A surface that mixes exposed hydrophobic side chains with acids and bases poses a double problem of recognition: a partner must cover the nonpolar groups while compensating any charges it shields from water. The site considered here, on a Tox-URI2 domain-containing protein from Saprospirales, spread such a mixture over helix, strand and loop. Its partner was a helical minibinder of 83 residues, varied one substitution at a time. All structures and binding effects described here were predicted by computation, and none was measured.

Target sequence: MHRNSNQNQEPHHLYEVWDNQEEEVFKYGISSEPIEEDGLSKRIKEQLRDMNLAVGWLRYIARILLTSIMGRLKAKELEDEHMDAFELEKGRLPRGNLKRNRKK

Starting binder sequence: MSELAKFFLKEIKELTKDFPEDIREDVLRVFRSHLERVEERVKPERKDLSLKWLFINFTDAVNEAKEEGSFDFLKEFLRAMSQ

The predicted pose of the binder on its target:
């Protein structure tokens, strides 16, 4: 079963990417990749490395907000909840989240 | 410079001890510059996490050079980080 399938029942984590320049969350994300000893997953590290290389400084950092989310559908629901809370505060989605997982 | 930043600098010095001296000097110069930038620009509550991420980015590039036996990627990384 593919990790990106809605039928994926593996543990997921929800993370945020913070923008040190704009001082706000850039995006929320989910992953079922293992969390390594440094407290991060390979996907988060690769994504941030690419983003920071493109801007030439450590503009983007991440942290894991929730772990042990059982299944991709539940993780998507929690991700949408965080995007909703951001929208309530800021009047828009985070700049790195193009759309919610659920339809409005 | 904070104690955490000093610790990370020491770790990078150790990780690069067997690199050609010109490459090692470039790594340390660029890394120190970014440590200082984080110390100056980042809010106190995000500073340690940012230093940790900076350390992760640099150690990944250093370790890739060790694994490949080539400094081509590390040089590109340093060039991008020197903008």
């Amino acid at each position: 079963m593919h990790r990106n399938s809605n039928q994926n029942q593996e543990p997921h984590h929800l993370y945020e990417v913070w923008d040190n320049q704009e001082e706000e969350v850039f995006k929320y994300g989910i992953s079922s990749e293992p969390i390594e000893e440094d407290g991060l997953s390979k996907r988060i590290k690769e994504q941030l490395r690419d983003m920071n290389l493109a801007v030439g400084w450590l503009r983007y950092i991440a942290r894991i907000l929730l772990t042990s989310i059982m299944g991709r559908l539940k993780a998507k629901e929690l991700e949408d909840e965080h995007m909703d809370a951001f929208e309530l505060e800021k009047g828009r989605l985070p700049r790195g989240n193009l759309k919610r997982n659920r339809k409005k | 410079m904070s104690e955490l930043a000093k610790f990370f600098l020491k770790e990078i010095k150790e990780l690069t001890k067997d690199f050609p001296e010109d490459i090692r000097e470039d790594v340390l110069r660029v890394f120190r510059s970014h440590l200082e930038r984080v110390e100056e620009r980042v809010k106190p509550e995000r500073k340690d996490l940012s230093l940790k991420w900076l350390f992760i980015n640099f150690t990944d590039a250093v370790n890739e050079a060790k694994e490949e036996g080539s400094f081509d990627f590390l040089k590109e990384f340093l060039r991008a980080m020197s903008q």

## Variant 1: M81G

Against the target, the M81G variant was predicted to perform worse than the starting design. Neither could be placed on the target with confidence, so contacts could not explain the result. Glycine may have loosened the binder's fourth helix, and methionine was kept.

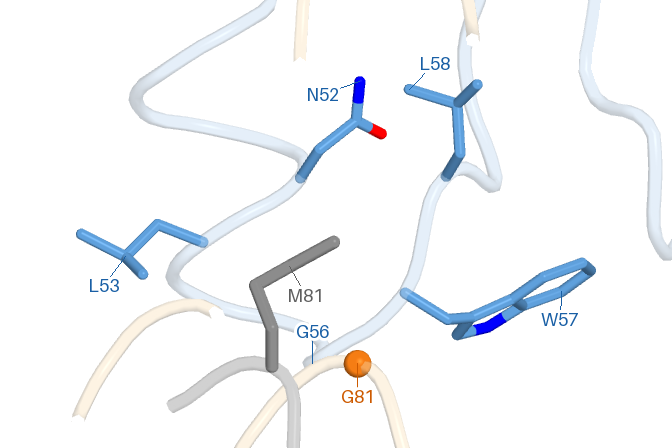
M81G near target Leu53, Gly56 and Trp57, with the old side chain gray, the new one orange and target residues blue. The close-ups each come from a single predicted structure, whose polar contacts are dashed; the discussion ignores those that don't recur across predictions.

## Variant 2: R46D

R46D, in the binder's third helix, pushed predicted binding downward. The binding geometry was uncertain both before and after. Aspartate is short and a poor helix former, either of which might have mattered. Arginine stayed.

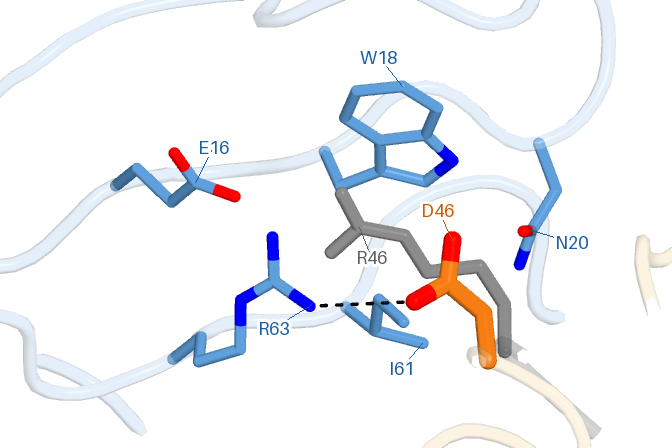
R46D with target Glu16, Trp18, Ile61 and Arg63.

## Variant 3: L54K

With L54K, also in the third helix, the models indicated that binding would probably be compromised. Again there was no reliable complex to inspect, although the position may have needed a nonpolar side chain. The starting design remained the best so far.

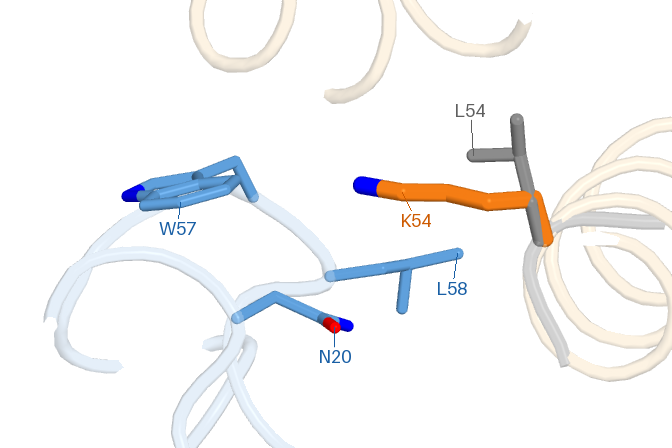
L54K, with the old binder laid onto the new pose, beside target Asn20, Trp57 and Leu58.

## Variant 4: T59R

T59R greatly improved predicted binding. The binder now took up a defined position, with Arg59 of its third helix forming a salt bridge to target Asp38, though close to the like charge of target Lys45. The bridge was not necessarily the cause, since replacing a β-branched threonine with a long, helix-favoring residue could also have helped. The substitution was carried forward.

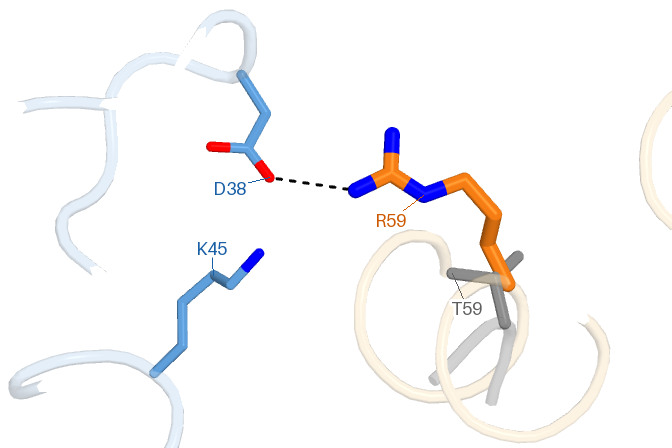
T59R with target Asp38 and Lys45.

## Variant 5: I56S

The I56S variant performed far worse in the predictions than the best design so far. Ile56, in the binder's third helix, had rested against target Asp38, whereas serine only grazed target Asp38, Leu40 and Lys45. The small polar side chain probably left this space underfilled, and isoleucine was retained.

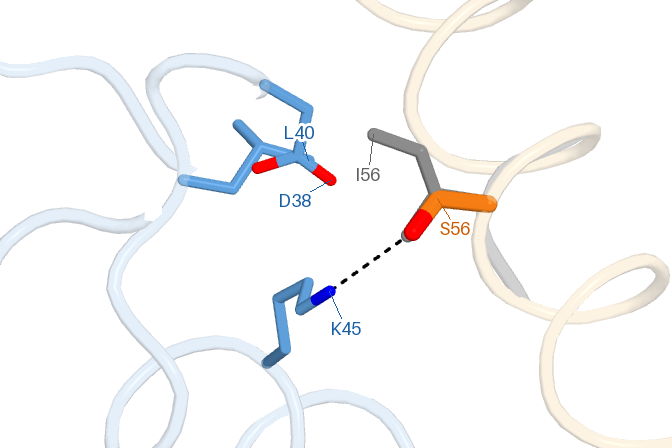
I56S with target Asp38, Leu40 and Lys45.

## Variant 6: V42S

V42S drove computed binding sharply downward. Val42, in the loop between the binder's second and third helices, had lain against target Asn20. With serine, the binder no longer had a dependable placement. Valine, which was kept, may have both supplied nonpolar contact and steadied the loop.

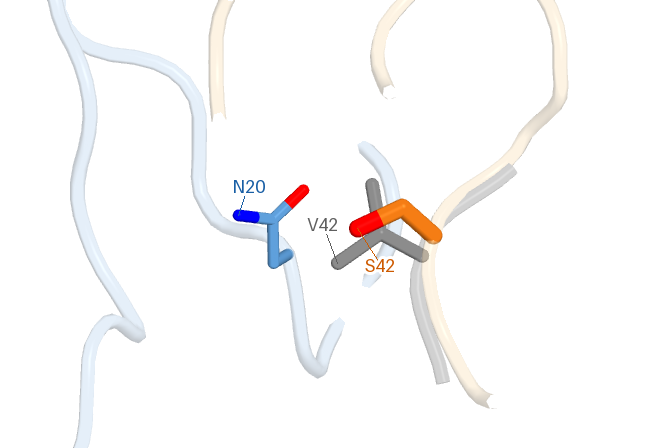
V42S beside target Asn20.

## Variant 7: K43S

With K43S, binding was expected to be essentially untouched. Lys43, in the same binder loop, had leaned on target Glu23, while serine made no lasting contact with the target. That interaction therefore seemed dispensable, but its removal offered no advantage and lysine stayed.

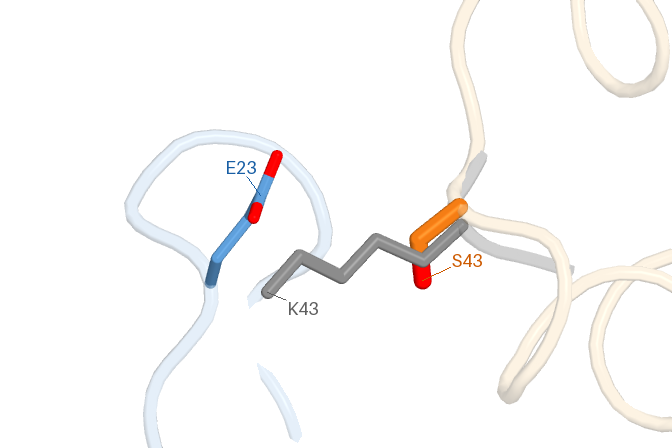
K43S beside target Glu23.

## Variant 8: L54F

L54F greatly weakened predicted binding. Both side chains reached target Leu58 from the third helix, but the surroundings changed: binder His34, Asn57 and Phe58 came into contact with that leucine, and binder Trp53 lost it. The larger ring apparently forced a less favorable arrangement and was not adopted.

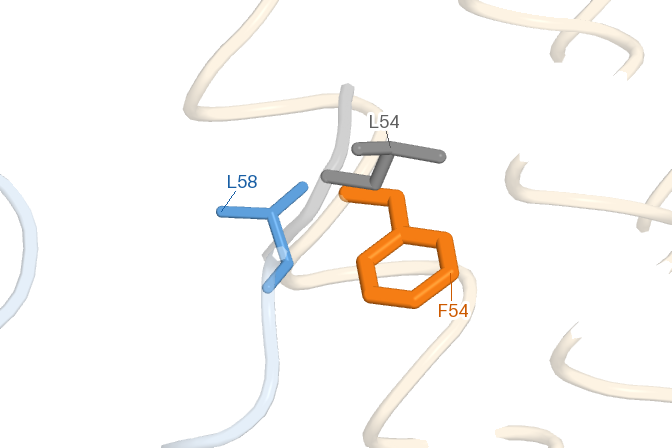
L54F beside target Leu58.

## Variant 9: D60W

Against the target, the D60W variant was computed to fare far worse than the best design so far. Asp60, in the binder's third helix, had formed a salt bridge with target Lys45, whereas tryptophan lay against target Arg49. Binder Arg59 also ceased to crowd the positive charge of target Lys45, but neither change seemed to repay the lost ion pair. Aspartate was retained.

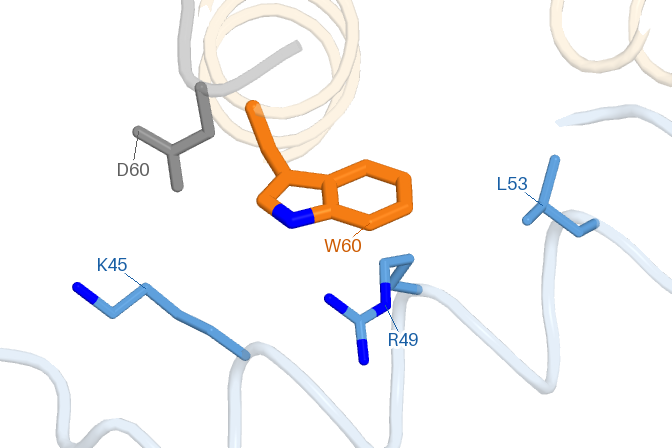
D60W with target Lys45, Arg49 and Leu53.

## Variant 10: E64W

E64W sent modelled binding steeply downward. Glu64, a turn further along the same binder helix, had paired with target Arg49, and with tryptophan no trustworthy complex emerged. Lost charge, added bulk or both could have been responsible. Glutamate stayed.

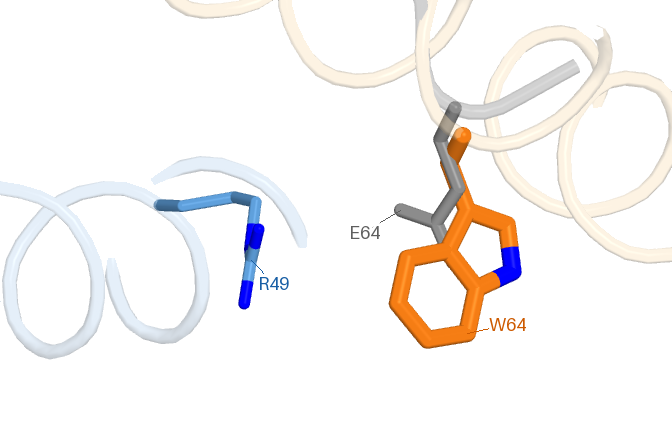
E64W beside target Arg49.

## Variant 11: H34Q

With H34Q, the models indicated that binding would probably be improved. His34, in the binder's second helix, had packed against target Trp57. Glutamine preserved this contact and added a hydrogen bond to the backbone of target Gly56, while binder Ser50 lost touch with target Ile61. The flexible amide plausibly reached the target loop's backbone more easily than the ring could. H34Q joined T59R in the best design so far.

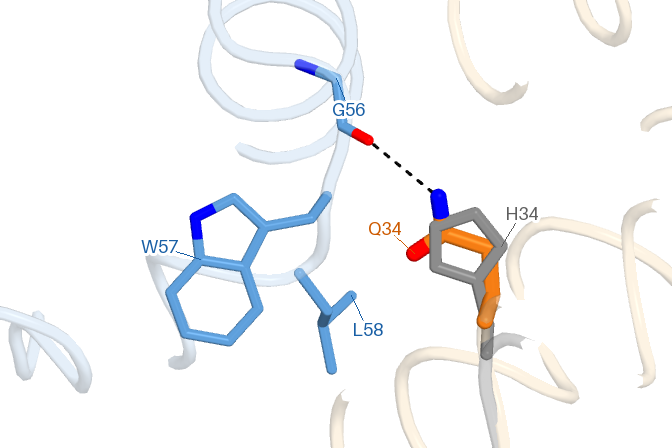
H34Q with target Gly56, Trp57 and Leu58.

## Variant 12: W53Q

W53Q improved predicted binding. Trp53, in the binder's third helix, had touched target Leu40, Lys45, Leu48, Leu58, Ile61 and Ala62, and had hydrogen-bonded to the Ala62 backbone. Glutamine kept only that hydrogen bond and the packing against target Leu40 and Ile61.

The interface also adjusted elsewhere. Binder Val38 parted from target Leu58, binder Asn57 from target Arg49, and binder Lys52 lost its hydrogen bond to the backbone of target Asp38. Binder Asp60 approached the like charge of that aspartate, and the salt bridge from binder Glu64 to target Arg49, seen in an earlier model, reappeared.

These contacts did not readily explain the gain. Perhaps glutamine satisfied the same backbone group while letting the helix settle more comfortably. It was carried forward.

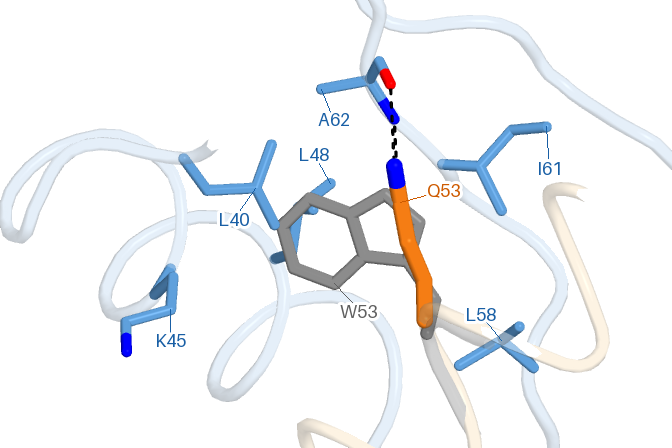
W53Q with target Leu40, Lys45, Leu48, Leu58, Ile61 and Ala62.

## Variant 13: R59K

The R59K variant was predicted to perform on par with the best design so far. Lysine held no persistent target contact from this third-helix position, giving up both the bridge to target Asp38 and the proximity to target Lys45. Attraction and repulsion may have roughly cancelled, suggesting that the earlier gain over threonine owed more to helix preference or overall charge than to one ion pair. Arginine was kept.

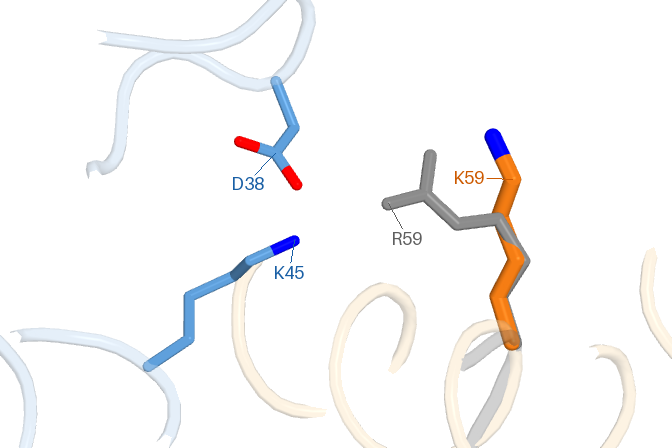
R59K with target Asp38 and Lys45.

## Variant 14: R41E

R41E moved computed binding essentially nowhere. Either side chain lay against target Trp57 from the binder's second helix, so contact along the side chain probably mattered more than the charge at its tip. Nearby, binder Arg37 exchanged a hydrogen bond to the backbone of target Gly56 for packing against target Trp57. The substitution was not adopted.

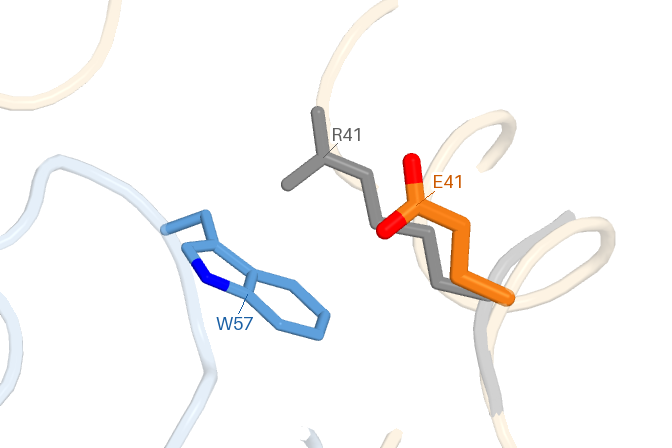
R41E beside target Trp57.

## Variant 15: L54F

With L54F, now made alongside H34Q and W53Q, binding was expected to be severely compromised. Phenylalanine still met target Leu58, as leucine had. Binder Asn57 and Met81 joined it there, while binder Arg46 lost contact with target Ile61. Because the penalty persisted without binder Trp53, it more likely reflected the fit of the ring itself than a conflict with that neighbor. Leucine stayed.

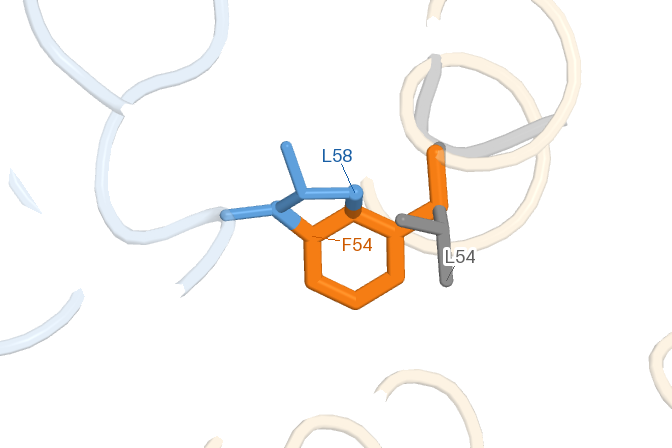
L54F with target Leu58.

## Variant 16: R46E

R46E had no appreciable effect on predicted binding. Arg46, early in the binder's third helix, had paired with target Glu16 and rested on target Trp18 and Ile61, close to the like charge of target Arg63. Glutamate kept the Trp18 contact and paired with Arg63 instead, while binder Lys43 lost its bridge to target Glu23. The target apparently offered a partner for either charge, so aspartate's earlier setback may have reflected its shortness or the different background. Arginine was retained.

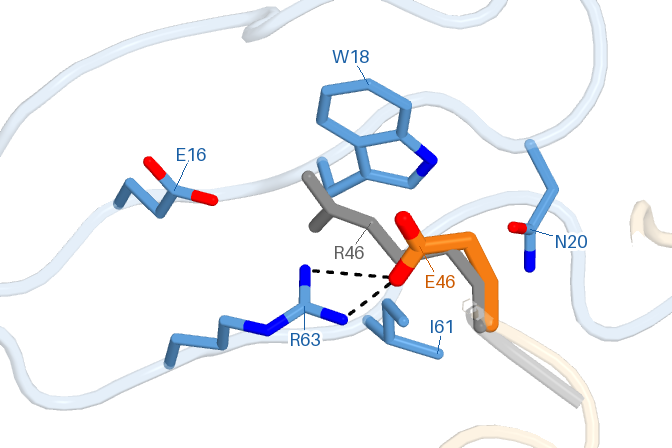
R46E with target Glu16, Trp18, Ile61 and Arg63.

## What the predictions favored

The best design overall carried H34Q, W53Q and T59R. It was predicted to bind far better than the start, through a confidently modelled interface.

Final binder sequence: MSELAKFFLKEIKELTKDFPEDIREDVLRVFRSQLERVEERVKPERKDLSLKQLFINFRDAVNEAKEEGSFDFLKEFLRAMSQ

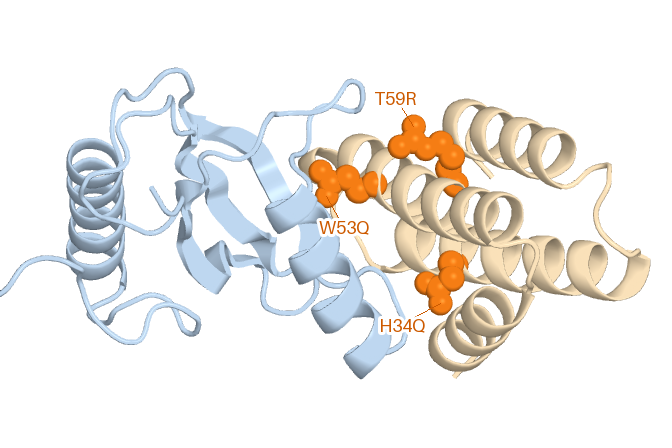
The whole final complex, with the target pale blue, the binder pale orange and the side chains that differ from the start as orange spheres.

The predictions favored a binder whose third helix carried much of the interface. Acids at binder positions 60 and 64 met target Lys45 and Arg49, while aliphatic side chains supplied the fit: leucine at 54 against target Leu58, isoleucine at 56 against target Asp38 and, in the preceding loop, valine at 42 against target Asn20 and Trp57. Glutamines at binder positions 34 and 53, bonded to the backbone of target Gly56 and Ala62, were preferred to the rings they replaced. Position 59 did best with a long basic residue, either arginine or lysine.

Binder positions 41 and 46 tolerated glutamate, and 43 tolerated serine. The predictions argued against serine at 42 or 56, phenylalanine at 54 and tryptophan at 60 or 64, and, without reliable structures to explain why, against aspartate at 46, lysine at 54 and glycine at 81. Overall, the modelled site favored well-sized aliphatic groups, amides that reached its backbone and acids facing its basic helix over added aromatic bulk.